Designing a minibinder against GTP cyclohydrolase I

The target, GTP cyclohydrolase I from Bacillaceae (possibly one domain of it): MLVHETCSGLFTKPPVITTFPLDKTTSSDLVVIENIPFSSLCEHHFQPFVGTATIAYLPNDRVMGLSKGARVLDYFAARPQIQERLTNEVAAYLYEQLNAKGVFVIIKAEHYCMKVRGVKKHNSATITTASLGEIDKQDVLSSNQLATNLK

The starting binder, 71 residues long: GREEQARELREGFERLKRYRRENAGNPEPVRLAFNTFRKMLRYAEEELRGEPEYQRVKREFERLYEDFLRQ

Folding the sequences together gives this model.
């Protein structure tokens, strides 16, 4: 029996997210951070998967610094992973740490195939999503920026 | 504990070495695998720096990575 290779908490605590208060009244509007690059390793075959993430959230009383989304993504990606789990872990952590009304995370990545050396179809991508709270997936998915990221 | 986590990191490093050998003709995915493992080490440092096996894996990785970058 493998002892907890899939356990979270293999190395360090997740990063603390620096946030900034919103001005009074002005923003319950969706914040979208696009094109966050990442790489990770598939836990089954240790092959890379690489791509971009989009983090969208509906703030309550604070917003995060733009670099902090990338840091959270890198933390959870820096271990053997499954793309769906990576997506869910990032969404869950941001939802808790931002005290956001809702969070929606999209990850689009290409997975390198170890069985077909020299033949890699880089136009083939897997998209996973995770949402928590009061966020309308359609508002995020209908953006021109999402359509551009999918190309 | 920490000793087991360091052994898991060793196993990952052995998989990285295997991946490099099996994909010698494909430097881009190998470079990505190295860069991702390097990030794993960076996040592991604070907790595992006192473990001898971690320190051995770290040194071996740095040497292998330098050799890879010279290619």

The target site combines strand residues (Ser39 to Cys42, Phe46 to Pro48, Val50), helical residues (including Asp74, Tyr75 and Tyr112) and loops (Gly9 to Lys13, Glu43 to His45, Ala78 to Pro80). The binder faces it with helices 1 and 2. Nothing here is measured: structures and outcomes alike are predictions. Each step edits the baseline, the best binder so far.

1. What does F37L+M40R do in helix 2? It is predicted to diminish binding, and the complex becomes uncertain. Binder Phe37 has no stable contact, but Met40 rests on target Ala78, Arg79 and Pro80, where a positive charge may fit poorly.

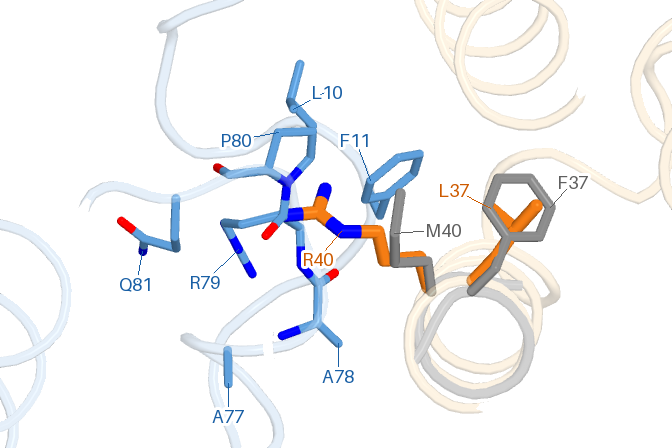
M40R and F37L overlaid on the earlier pose near target Ala78, Arg79 and Pro80, with old side chains gray, new ones orange and target residues blue. Only one of the repeated predictions is pictured each time, with dashes for its possible hydrogen bonds; the text goes by what most predictions agree on, which may be fewer bonds.

2. How does E4W+R21K fare in helix 1? Predicted affinity is much lower, with no reliable placement. Neither original residue holds the target steadily, so the contacts leave this unexplained.

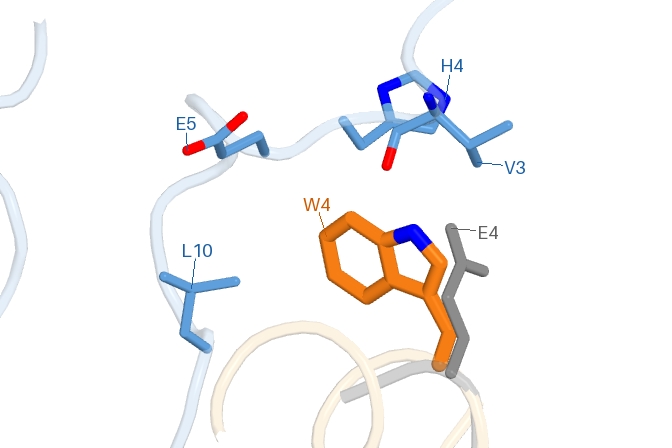
E4W overlaid on the earlier pose near target Val3, His4, Glu5 and Leu10.

3. What follows from Y43I in helix 2? A large predicted loss, and an unsettled pose. Binder Tyr43 lies against target Asp74, Tyr75 and Ala78, a surface that shorter, branched isoleucine probably cannot cover.

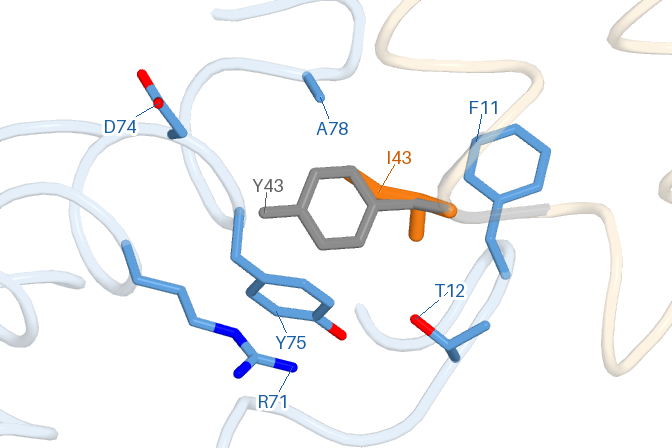
Y43I overlaid on the earlier pose near target Asp74, Tyr75 and Ala78.

4. How does L16Y+A24Y compare? It is inferior by the score, and its position is uncertain. Binder Leu16 in helix 1 only grazes target Phe46, and loop residue Ala24 has no lasting contact, so the cause is unclear.

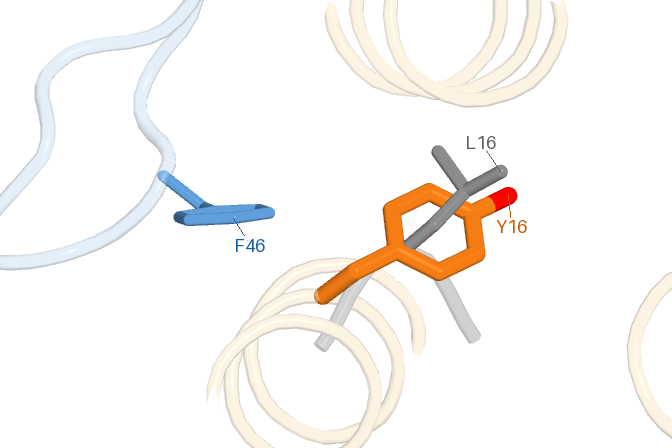
L16Y beside target Phe46.

5. What is the effect of Q5A in helix 1? It is predicted to diminish binding sharply, leaving no dependable pose. Binder Gln5 hydrogen-bonds to the backbone of target Gly9. Alanine's methyl group cannot, which suggests that this bond anchors the helix.

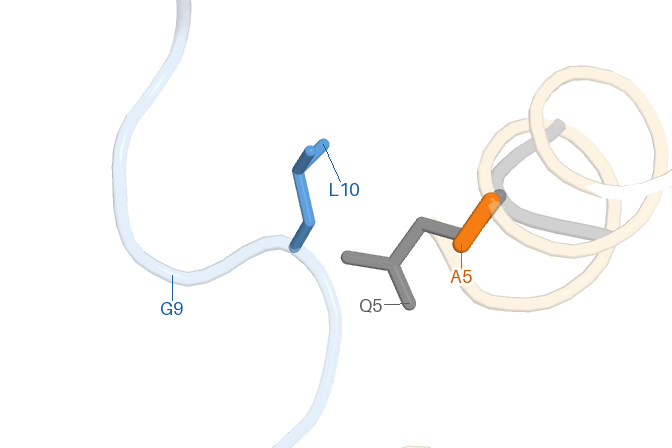
Q5A overlaid on the earlier pose near target Gly9 and Leu10.

6. What happens with E28L+K39I in helix 2? Predicted affinity is far lower, and the docking is doubtful. Binder Glu28 only brushes target Tyr112, whereas Lys39 forms a salt bridge with target Asp74. Losing that charge pair is a plausible cause, though neither edit is isolated.

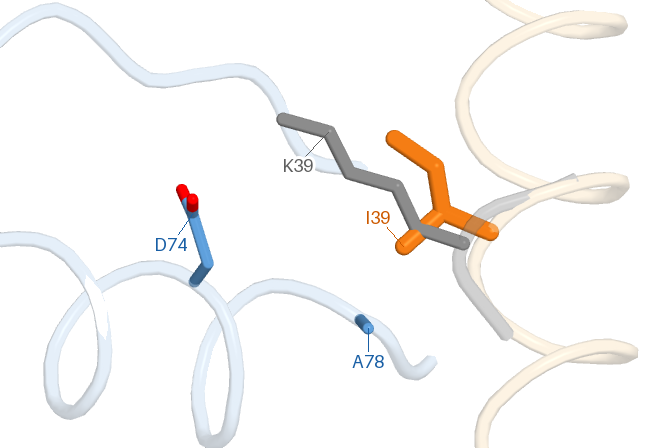
K39I beside target Asp74 and Ala78.

7. Where does Y19I+E22Q in helix 1 lead? To a large predicted loss, without a clear binding mode. Binder Tyr19 covers target Gln47 and Pro48, while Glu22 hardly reaches target Met114. Aromatic rings stack well on proline, so the ring may be missed.

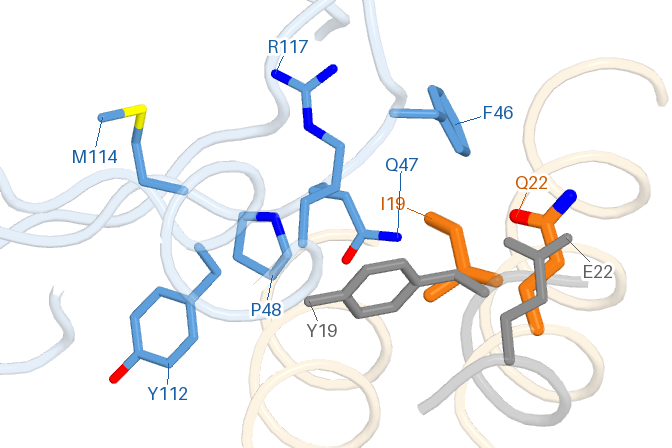
Y19I and E22Q near target Gln47, Pro48 and Met114.

8. How does T36Q+E47W in helix 2 turn out? It is far inferior by the score and cannot be placed reliably. Binder Thr36 hydrogen-bonds to target Ser39 and sits against Ser40 and Leu41, while binder Glu47 touches target Phe11. Either larger replacement could crowd the interface.

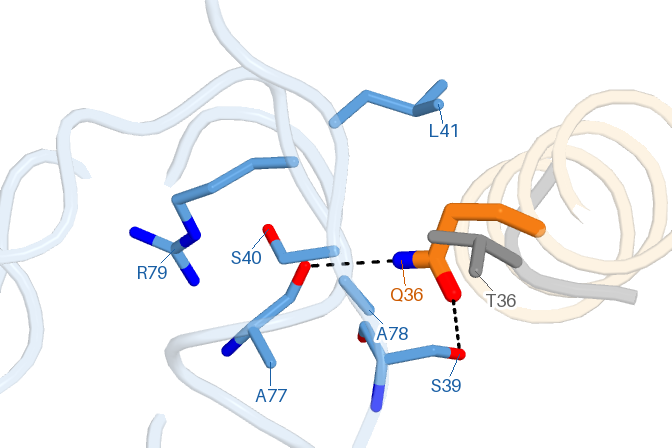
T36Q beside target Ser39, Ser40 and Leu41.

9. What does P29I+A44I do in helix 2? It is predicted to diminish binding greatly, and the pose is unresolved. Binder Pro29 nestles against target Pro48 and Tyr112, and binder Ala44 against target Phe11. Both spots may favor compact residues.

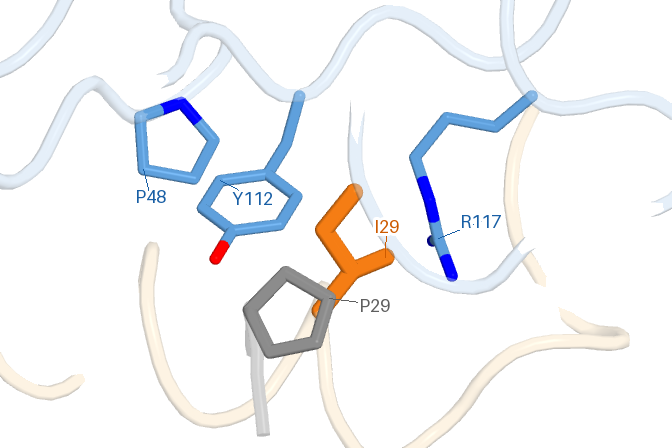
P29I beside target Pro48 and Tyr112.

10. And P29N+Y43F? Predicted affinity is lower, with the arrangement in doubt. Asparagine puts a polar group where binder Pro29 meets the target's rings, and phenylalanine removes the hydroxyl of binder Tyr43 near target Asp74. Either could be responsible.

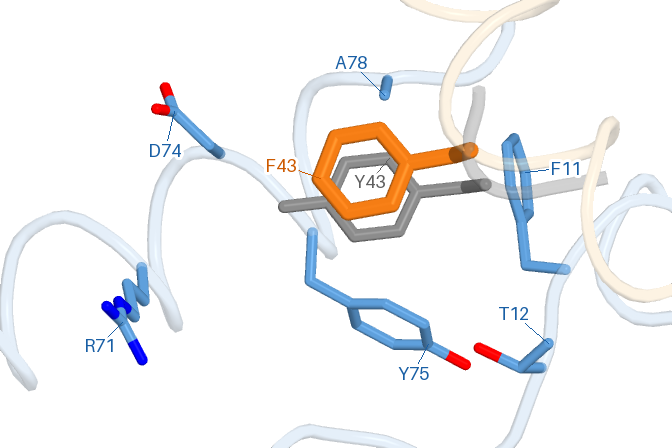
Y43F beside target Asp74, Tyr75 and Ala78.

11. What comes of E28W+P29F in helix 2? A large predicted loss, with no trustworthy pose. Two bulky rings replace binder residues that meet target Tyr112, perhaps overfilling the space. Every replacement of Pro29 so far accompanies a loss, although always with another edit.

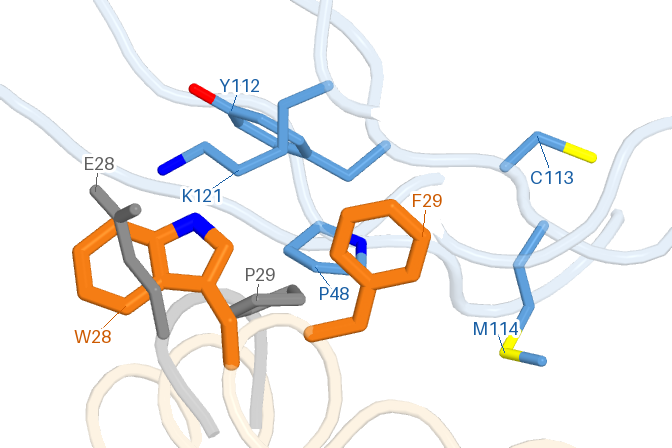
P29F and E28W near target Pro48 and Tyr112.

12. How does F34L+K39R in helix 2 fare? It is predicted to boost binding and becomes the baseline. Binder Arg39 keeps the salt bridge to target Asp74 and adds hydrogen bonds to the side chain and backbone of target Ser39. Binder Asn23 also meets target Met114. Position 34 has no steady contact before or after, so arginine's extra hydrogen-bond donors are the likelier cause, though not tested alone.

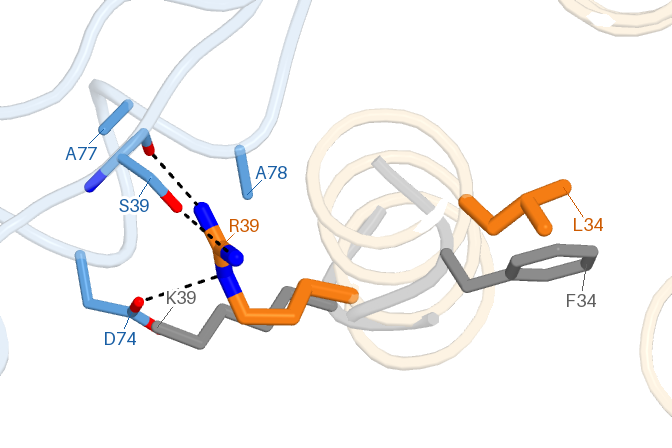
K39R and F34L near target Ser39 and Asp74.

13. What is the effect of L16A+M40I? Predicted affinity is much lower. Binder position 16 still touches target Phe46. In this baseline, binder Met40 spans target Phe11, Ala78, Arg79 and Pro80, but isoleucine reaches only Ala78 and Arg79, suggesting that length matters. Binder Ala33 gains contact with target Pro48 as Pro29 loses it, and binder Arg15 loses its bond to the backbone of target His44.

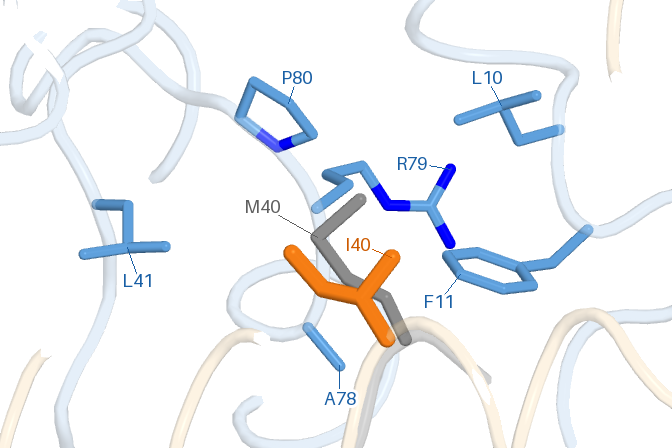
M40I beside target Phe11, Ala78, Arg79 and Pro80.

14. How does L32I+T36K in helix 2 compare? It is inferior by the score. Binder Ile32 keeps leucine's contacts with target Pro48, Val50 and Tyr112. Binder Lys36 retains target Ser40 and Leu41 and adds packing and a backbone hydrogen bond with target Ser39. However, binder Arg15, Asn23 and Glu28 lose contacts with target His44, Met114 and Tyr112, respectively, perhaps because the long lysine displaces the binder.

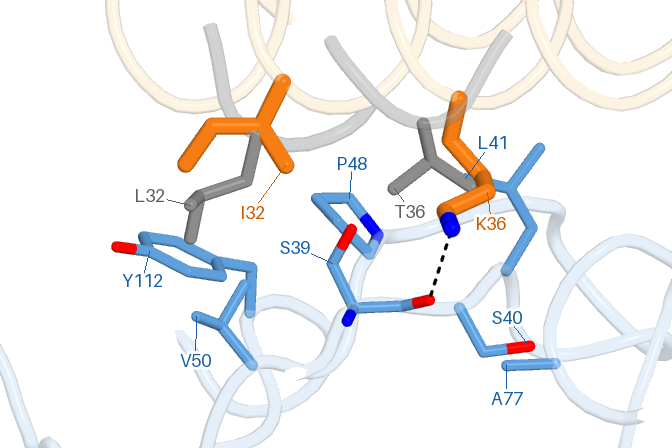
T36K and L32I near target Ser39, Leu41, Pro48 and Tyr112.

15. How does L32I+T36V compare? It brings a large predicted gain, and both edits join the baseline. Binder Ile32 again preserves its contacts. Binder Val36 extends threonine's packing on target Ser40 and Leu41 to Ser39 and Ala78, and binder Arg42 gains a salt bridge with target Asp74. Only position 36 differs from step 14, so valine is favored over lysine, probably for being compact and nonpolar. The contribution of L32I remains unknown.

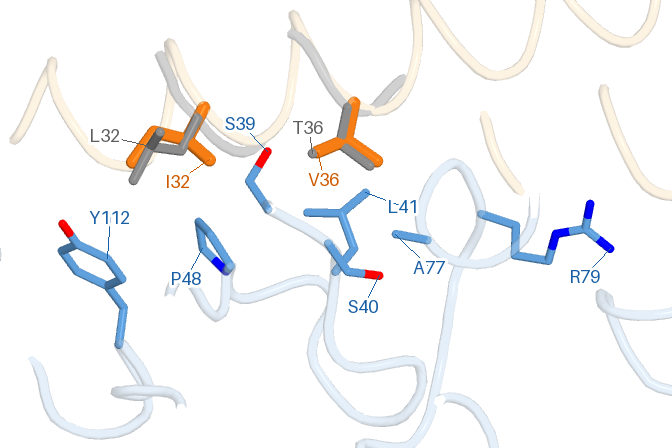
T36V and L32I near target Ser39, Leu41, Pro48 and Tyr112.

16. What does G12N do in helix 1? It is predicted to boost binding and is carried forward. Binder Gly12 scarcely meets target Phe46, whereas asparagine rests on both Phe46 and Pro80, apparently filling a gap. Binder Glu47 gains contact with target Phe11 and hydrogen bonds to the backbone of target Thr12 and Lys13, while binder Met40 and Ala44 let go of Phe11.

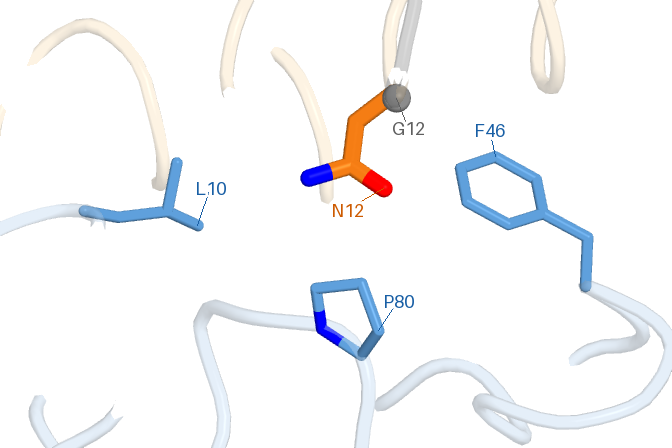
G12N beside target Leu10, Phe46 and Pro80.

17. What follows from E8T in helix 1? Predicted affinity is essentially unchanged, and the baseline stays. Threonine touches target Leu10 as binder Glu8 does, so this contact seems not to need a charge. Binder Met40 loses contact with target Ala78 at little apparent cost.

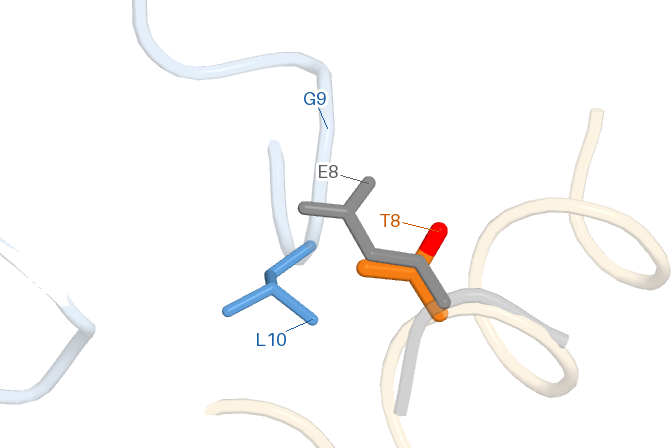
E8T beside target Gly9 and Leu10.

The best design carries G12N+L32I+F34L+T36V+K39R. It has a confidently modelled interface and is far superior to the start by the score.

Its sequence: GREEQARELRENFERLKRYRRENAGNPEPVRIALNVFRRMLRYAEEELRGEPEYQRVKREFERLYEDFLRQ

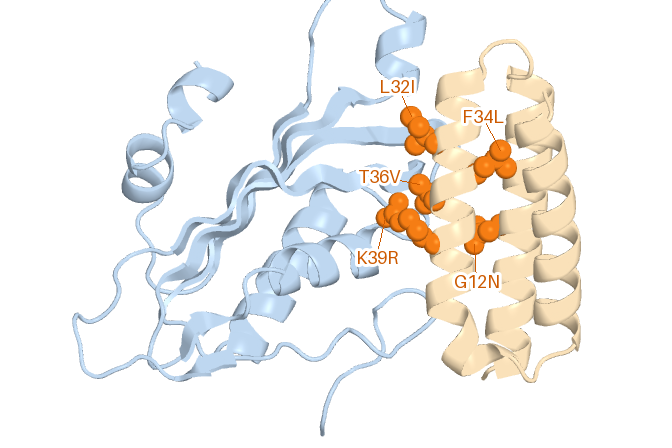
The final complex, with the target pale blue, the binder pale orange and the side chains that differ from the start as orange spheres.

What does this target want from a binder? In helix 1, the predictions favor a hydrogen-bonding Gln5 for the backbone of target Gly9 and Leu10, and asparagine over glycine at position 12, against target Phe46 and Pro80. The best design also keeps Arg15 bonded to the backbone of target Glu43 and His44, with Leu16 and Tyr19 on target Phe46. Position 8 tolerates glutamate or threonine.

In helix 2, they favor compact Pro29 and aliphatic Ile32 against target Pro48 and Tyr112, small nonpolar Val36 against target Ser39 to Leu41, and positive Arg39 linking target Ser39 and Asp74. Flexible Met40 covers target Ala78 to Pro80, aromatic Tyr43 lies on target Asp74 and Tyr75, and polar Glu47 meets target Thr12 and Lys13.

The predictions most clearly disfavor alanine at binder position 5, isoleucine at 43 and lysine in place of valine at 36. On the less certain evidence of paired edits, they also argue against replacing Tyr19, Pro29 or Met40, or removing the positive charge at binder position 39.